# A minibinder on the strands and loops of an acyl-CoA thioesterase

The binder covered a patch of Verrucomicrobium acyl-CoA thioesterase where strand valines lay among lysines and arginines, beside a loop rich in hydrogen-bonding groups.

Target sequence: MTAGRIFTKHFVVRPQDLNHAGTAFGGTMMAHADELAFIAATLTYPGCTFVTKVFREFNFIHGAVEGDIVQIEAEVLQKGRSSVRVGVKASHAITHRELFQTEAVLVNARGGKSVTIPEGEGSSNPK

Starting binder, 67 residues: MTDEEVLDFIIEVLDYGDDASYDELLALYRKARFYLENHKFKDSGIKRGAQDVLADIARGMEERRRQ

Predicted complex (target, then binder):
Amino acid sequence: MTAGRIFTKHFVVRPQDLNHAGTAFGGTMMAHADELAFIAATLTYPGCTFVTKVFREFNFIHGAVEGDIVQIEAEVLQKGRSSVRVGVKASHAITHRELFQTEAVLVNARGGKSVTIPEGEGSSNPK
Amino acid sequence: MTDEEVLDFIIEVLDYGDDASYDELLALYRKARFYLENHKFKDSGIKRGAQDVLADIARGMEERRRQ
Repeated sequence: MTAGRIFTKHFVVRPQDLNHAGTAFGGTMMAHADELAFIAATLTYPGCTFVTKVFREFNFIHGAVEGDIVQIEAEVLQKGRSSVRVGVKASHAITHRELFQTEAVLVNARGGKSVTIPEGEGSSNPK
Repeated sequence: MTDEEVLDFIIEVLDYGDDASYDELLALYRKARFYLENHKFKDSGIKRGAQDVLADIARGMEERRRQ
């Protein structure tokens, strides 16, 4: 069972995470999103070596400031033969105000070449 | 075509091009390259990712050709 699993992480915005405008640095947010997308893909399809190939441009709807707790959620949306598409959403943990939403594509790869994700991951075969 | 439609086509070639003959894969690769080179992307992350996936397709094709 692979569809519908939601992976979650939290982090606290620290002073070193802030940009010159006093909001969380976009690079820090992107790093957390990339890590969680990798976790979501890898735990859903163990035994693969996923590499992130695509991240949609981040659209930061609202900012986070020092001391905010950010919740990031990732969900596998679709599987191809060697690729996995992962949705990622971040929100303030207390107010639930949306901070950003993006989407990543990760590819199971070895030596720079895509590799088929092994069959047998339950009954969630695409049709 | 949207950014997503171009990306989806290129990913489909990566995922299912191995089922095609080499000549068919080459034709799909050339179409993917044409879309990538001529499409005006709005999302720079998608553009960059599409470029990376196209490079992976090319690498896989070169391996098939050498065999």

The binder's first helix reached the target's Gly80–Ser83 segment, while its third helix and the preceding loop lay along target Lys53–Glu57. No binder was made or assayed; all structures and outcomes were computed. Each candidate was built on the running best, initially the starting design, and only improvements were carried forward.

## L7R and D56T

The L7R/D56T variant's affinity was estimated to be far lower than that of the running best. Binder Leu7 had rested against target Val54, and binder Asp56 had paired with target Lys53. No reliable pose emerged, but adding charge at a hydrophobic contact and removing a salt bridge could both have hurt.

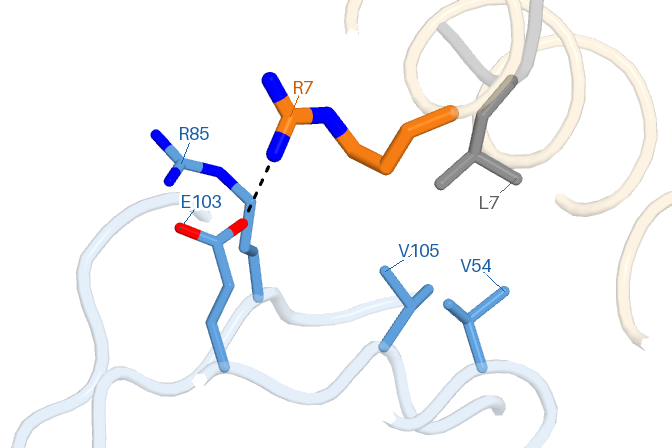
L7R near target Val54, Arg85, Glu103 and Val105, with the old side chain gray, the new orange and target residues blue. Throughout, dashed lines are the polar contacts of just the one model drawn; a bond that most other predictions lack is treated as absent in the text.

## D15Y and G49D

With D15Y and G49D, the binder was predicted to bind much less tightly. Its Asp15, in the first helix, had hydrogen-bonded to target Ser82 and Ser83, an arrangement a bulky ring probably could not reproduce. Its Gly49 had skimmed target Lys53 and Val54. The candidate's placement was uncertain.

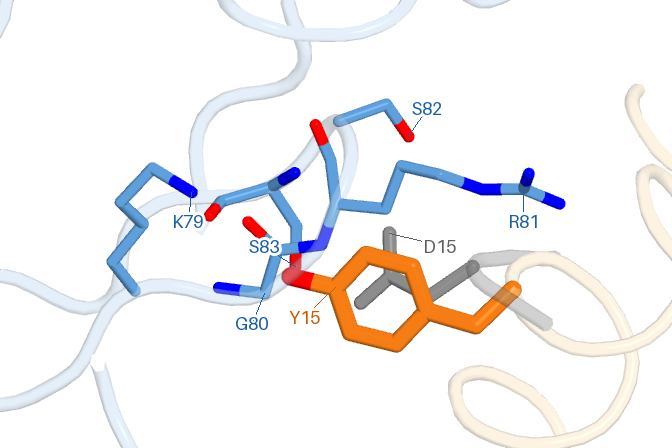
D15Y laid onto the earlier pose, beside target Lys79–Ser83.

## D15F and G45A

D15F with G45A was a predicted setback. Phenylalanine lacked the aspartate's hydrogen-bonding oxygens, and alanine added bulk where the third helix brushed target Val54, Phe55 and Glu57. No dependable pose was available to separate these explanations.

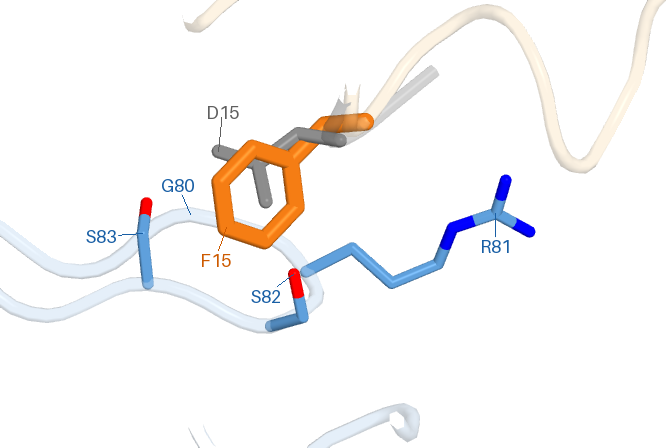
D15F laid onto the earlier pose, beside target Gly80–Ser83.

## L14E and D43T

The modelled grip of the L14E/D43T variant loosened sharply. Binder Leu14 had packed against target Val107 and Ser114, plausibly a poor setting for a carboxylate. Asp43, in the binder's loop, had hydrogen-bonded to the backbone of target Glu57. The new contacts could not be assigned.

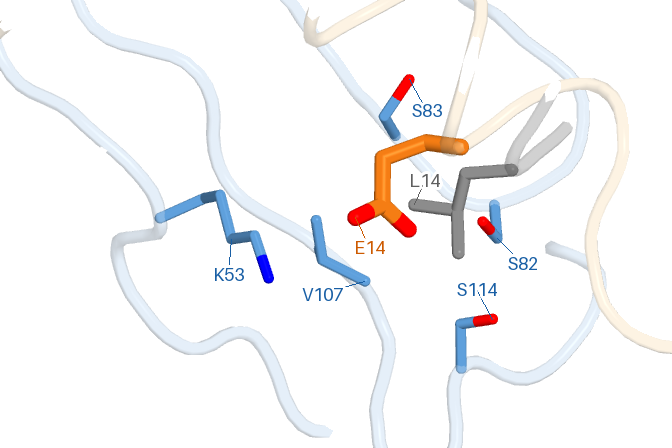
L14E among target Lys53, Val107 and Ser114.

## S44N and G45M

Carrying S44N and G45M, the binder was impaired in predicted binding. Both original residues, at the start of the third helix, had grazed target Glu57. Larger side chains may have hindered that approach, though the pose remained unresolved.

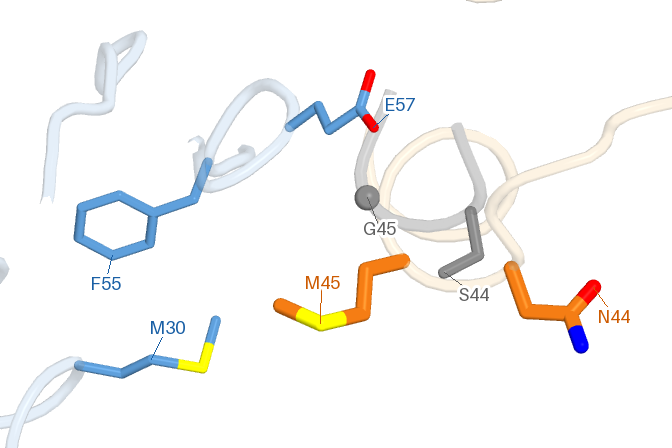
G45M and S44N near target Met30, Phe55 and Glu57.

## K40E and G49A

The K40E/G49A variant's affinity was estimated to be far higher, making it the running best. Where glycine had only skimmed the surface, binder Ala49 packed against target Val54. Loop position 40 made no lasting contact before or after. Alanine, which also favors helices, was therefore the likelier contributor, although neither substitution was tried alone.

Elsewhere, binder Leu14 traded target Ser114 for Lys53 and a backbone hydrogen bond to Ser82. Binder Asp18 reached target Lys113, and binder Asp56 lost its salt bridge.

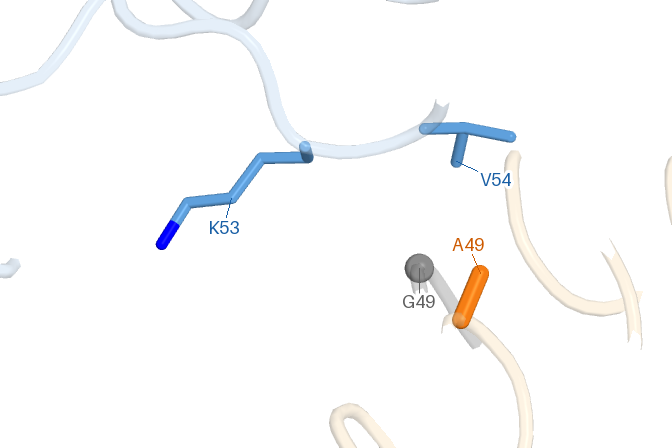
G49A beside target Lys53 and Val54.

## A27P and A58E

With A27P and A58E, the binder was expected to bind much less tightly. Neither alanine had steadily touched the target, and no convincing pose emerged, so contacts offered no explanation. Proline may have disrupted the second helix.

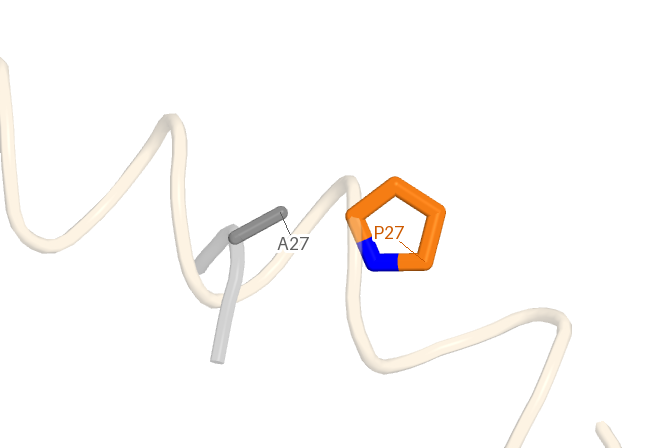
A27P, with no target residue close enough to draw.

## E4M and D18E

E4M with D18E was a large computed setback. In the first helix, Glu4 had formed salt bridges with target Arg56 and Arg85, and binder Asp18 with target Lys113. Methionine removed one charge and glutamate lengthened the reach of the other. Either could have spoiled the pairing, but the geometry was uncertain.

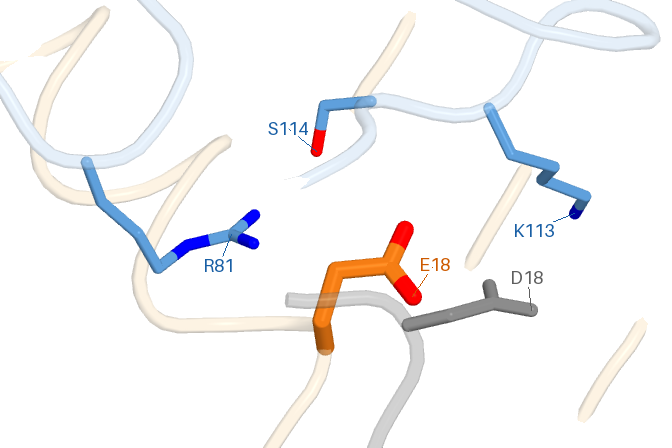
D18E laid onto the earlier pose, near target Arg81, Lys113 and Ser114.

## I46L and A49I

The predicted grip of the I46L/A49I variant loosened greatly. In the third helix, Leu46 lost isoleucine's contact with target Arg56, while binder Ile49 still met target Val54. The pose shifted, forming some new contacts but separating binder Glu4 from target Arg85. Extra bulk at position 49 or altered branching at 46 may have displaced the helix.

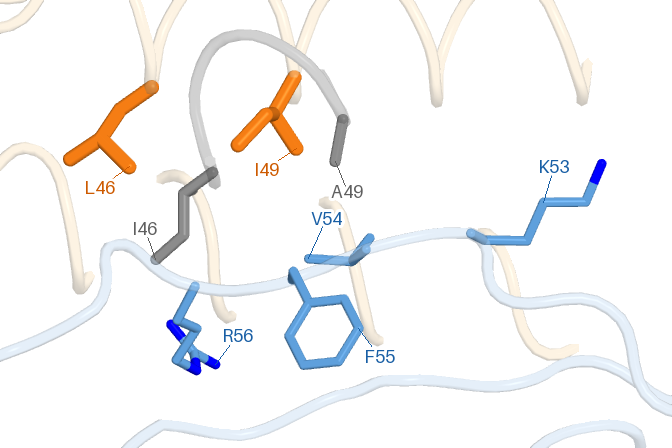
A49I and I46L along target Lys53–Arg56.

## D8E and D43W

Carrying D8E and D43W, the binder was severely impaired in modelled binding. Its Asp8 had paired with target Arg85, and its Asp43, in the running best, with target Arg56. Glutamate preserved the first charge, whereas tryptophan replaced the second with a large ring, perhaps the harsher change. No trustworthy pose was found.

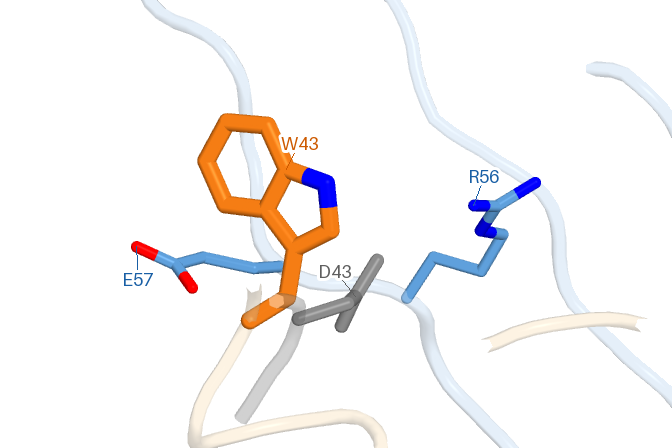
D43W laid onto the earlier pose, beside target Arg56 and Glu57.

## D15F and L26E

The D15F/L26E variant's estimated affinity fell far below that of the running best. The binder adopted a different pose, with its Phe15 against target Gln78–Gly80, Ser83–Arg85 and Val105. This broad packing apparently did not compensate for the aspartate's lost hydrogen bonds. Position 26, in the second helix, had no steady contact in either form.

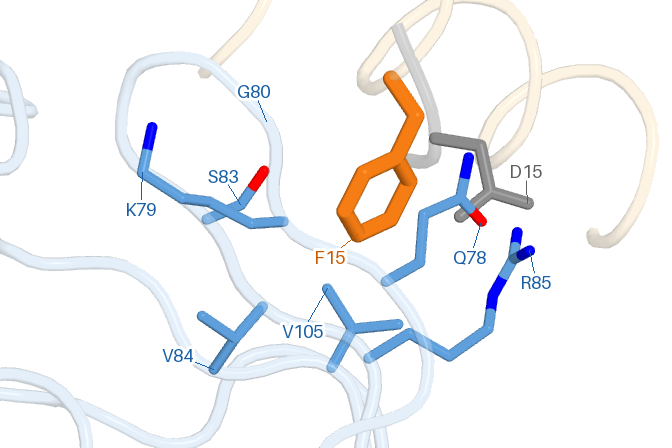
D15F near target Gln78, Ser83, Arg85 and Val105, with the old binder laid onto the new pose.

## L26E and S44P

With L26E and S44P, the binder was predicted to bind less tightly. In the running best, Ser44 had hydrogen-bonded to target Glu57 through both backbone and side chain. Proline, lacking an amide hydrogen and a hydroxyl, merely rested there, and hydrogen bonds to target Ser82 also disappeared. Binder Glu26 stayed off the interface but could have contributed indirectly.

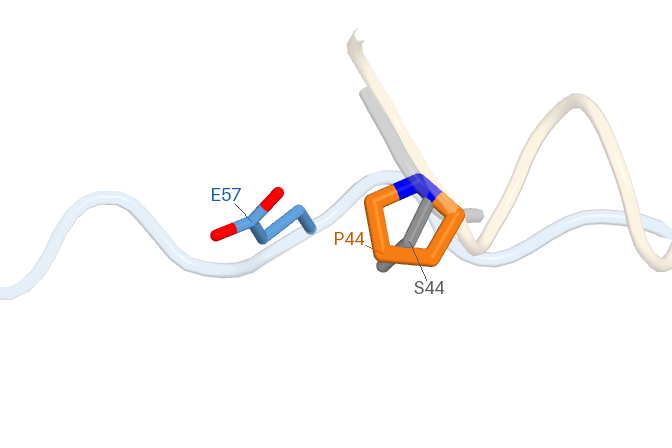
S44P beside target Glu57.

## D15Q and D43Y

D15Q with D43Y was a major predicted setback. The binder gave up two carboxylates, one bonded to target Arg81–Ser83 and one paired with target Arg56, and could not be placed reliably. Glutamine can form hydrogen bonds, but may have been too long or missed the charge.

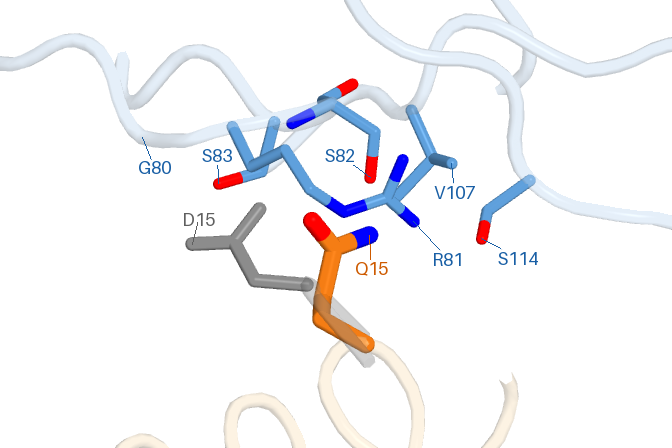
D15Q laid onto the earlier pose, near target Gly80–Ser83.

## I11Y and G45D

The computed grip of the I11Y/G45D variant loosened markedly. Ile11, in the first helix, had lain against target Val105, where tyrosine was possibly too large. Binder Asp45 introduced bulk and like charge near target Glu57. Without a settled pose, both explanations remained tentative.

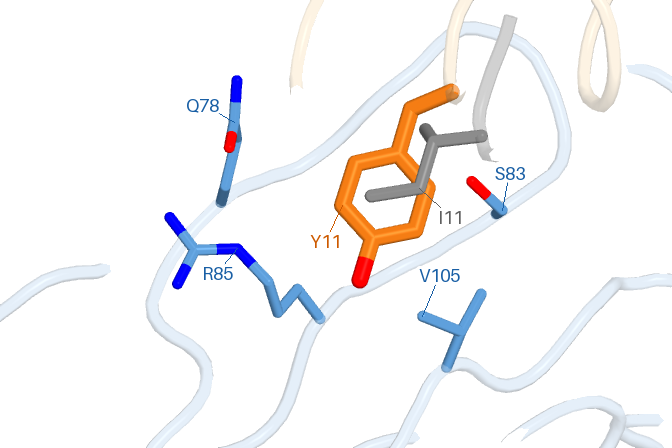
I11Y among target Gln78, Ser83, Arg85 and Val105.

## E4H and I10G

Carrying E4H and I10G, the binder was greatly impaired in predicted binding. Histidine was unlikely to sustain the salt bridges to target Arg56 and Arg85. Binder Ile10 had only brushed target Val54, but glycine may have destabilized the first helix. The binding mode was unclear.

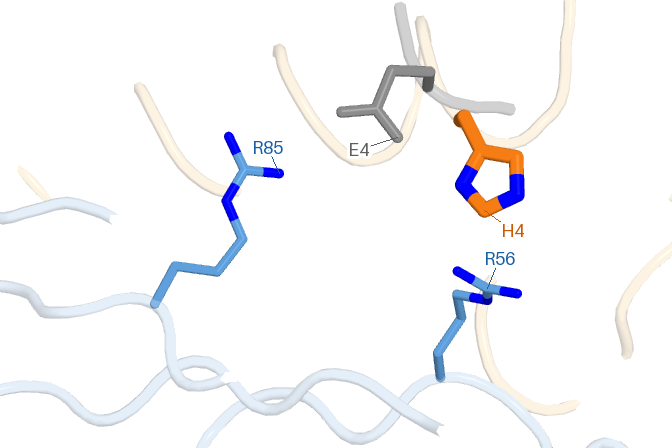
E4H beside target Arg56 and Arg85.

## Y16R and E63A

The Y16R/E63A variant's affinity was estimated to be much lower than that of the running best. Binder Tyr16 had made backbone hydrogen bonds to target Arg81 and Ser114, and binder Glu63 a salt bridge with target Lys113. No clear pose emerged, but both substitutions made the binder more positive, probably a disadvantage against this basic surface.

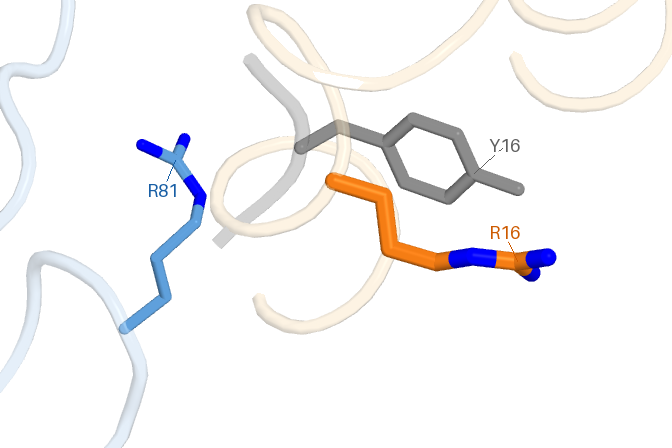
Y16R beside target Arg81.

## L7I and D43E

With L7I and D43E, the binder was modelled as binding less tightly. Its Ile7 packed against target Arg56, and its Glu43 kept the aspartate's salt bridge and hydrogen bond. However, binder Ser44 lost its backbone bond to target Glu57, and bonds to target Ser82 vanished. The longer acid may have nudged its neighbor out of alignment.

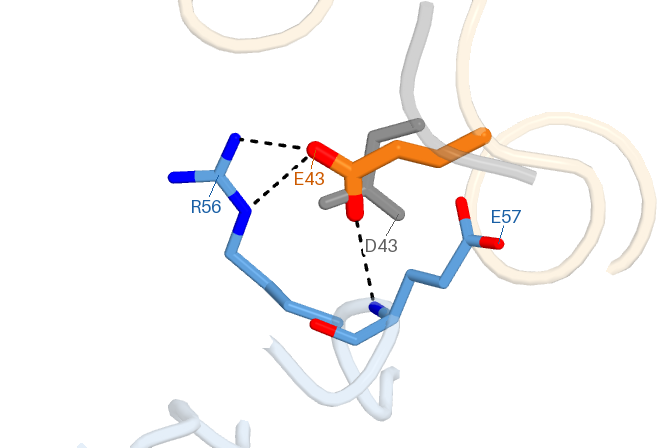
D43E beside target Arg56 and Glu57.

## M1P and L54Y

M1P with L54Y was a predicted improvement and became the running best. Neither the binder's amino terminus nor position 54 in its third helix steadily touched the target before or after, so direct contacts did not explain the gain. Elsewhere, binder Tyr16 settled against target Arg81, and binder Asp18 hydrogen-bonded to target Ser114. Two bonds to target Ser82 were lost here too, suggesting that they were dispensable.

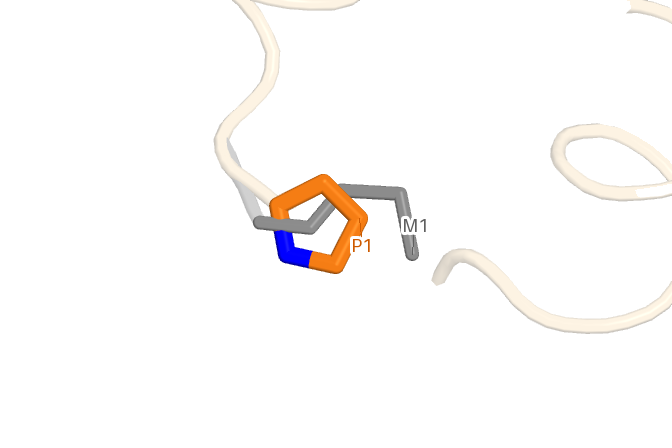
M1P, with no target residue close enough to draw.

## M1P, K40E, G49A and L54Y together

The best design overall carried these four substitutions. It had a confidently modelled interface and was predicted to bind far better than the start.

Final sequence: PTDEEVLDFIIEVLDYGDDASYDELLALYRKARFYLENHEFKDSGIKRAAQDVYADIARGMEERRRQ

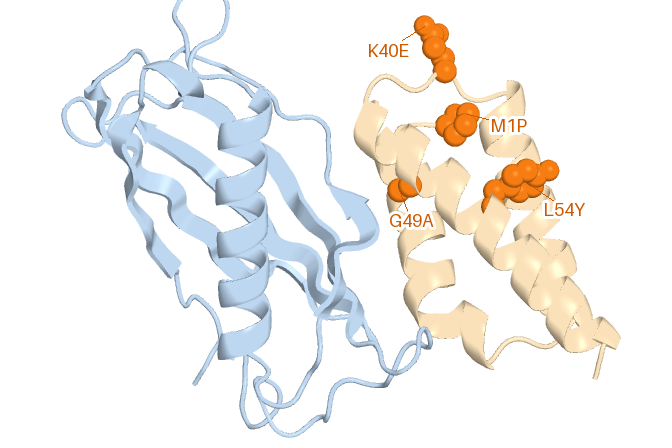
The final complex, with the target pale blue, the binder pale orange and the substituted side chains as orange spheres.

## What the target wanted

Because substitutions came in pairs, preferences at single positions were inferred. The predictions favored acidic binder residues facing the basic surface: Glu4 for target Arg56 and Arg85, Asp18 near target Lys113, and Asp19 for target Arg81. Short carboxylates seemed especially suitable at binder positions 15 and 43, where they engaged the target's backbone, supported by binder Ser44 bonding to target Glu57.

Over the target's valines, the predictions favored aliphatic binder residues: Leu7, Ile11, Leu14 and a small Ala49, with Ile46 against target Arg56. They disfavored candidates that replaced the binder's Asp15 or Asp43, enlarged its Gly45, charged its hydrophobic contacts, made it more positive, or put proline or glycine within its first two helices.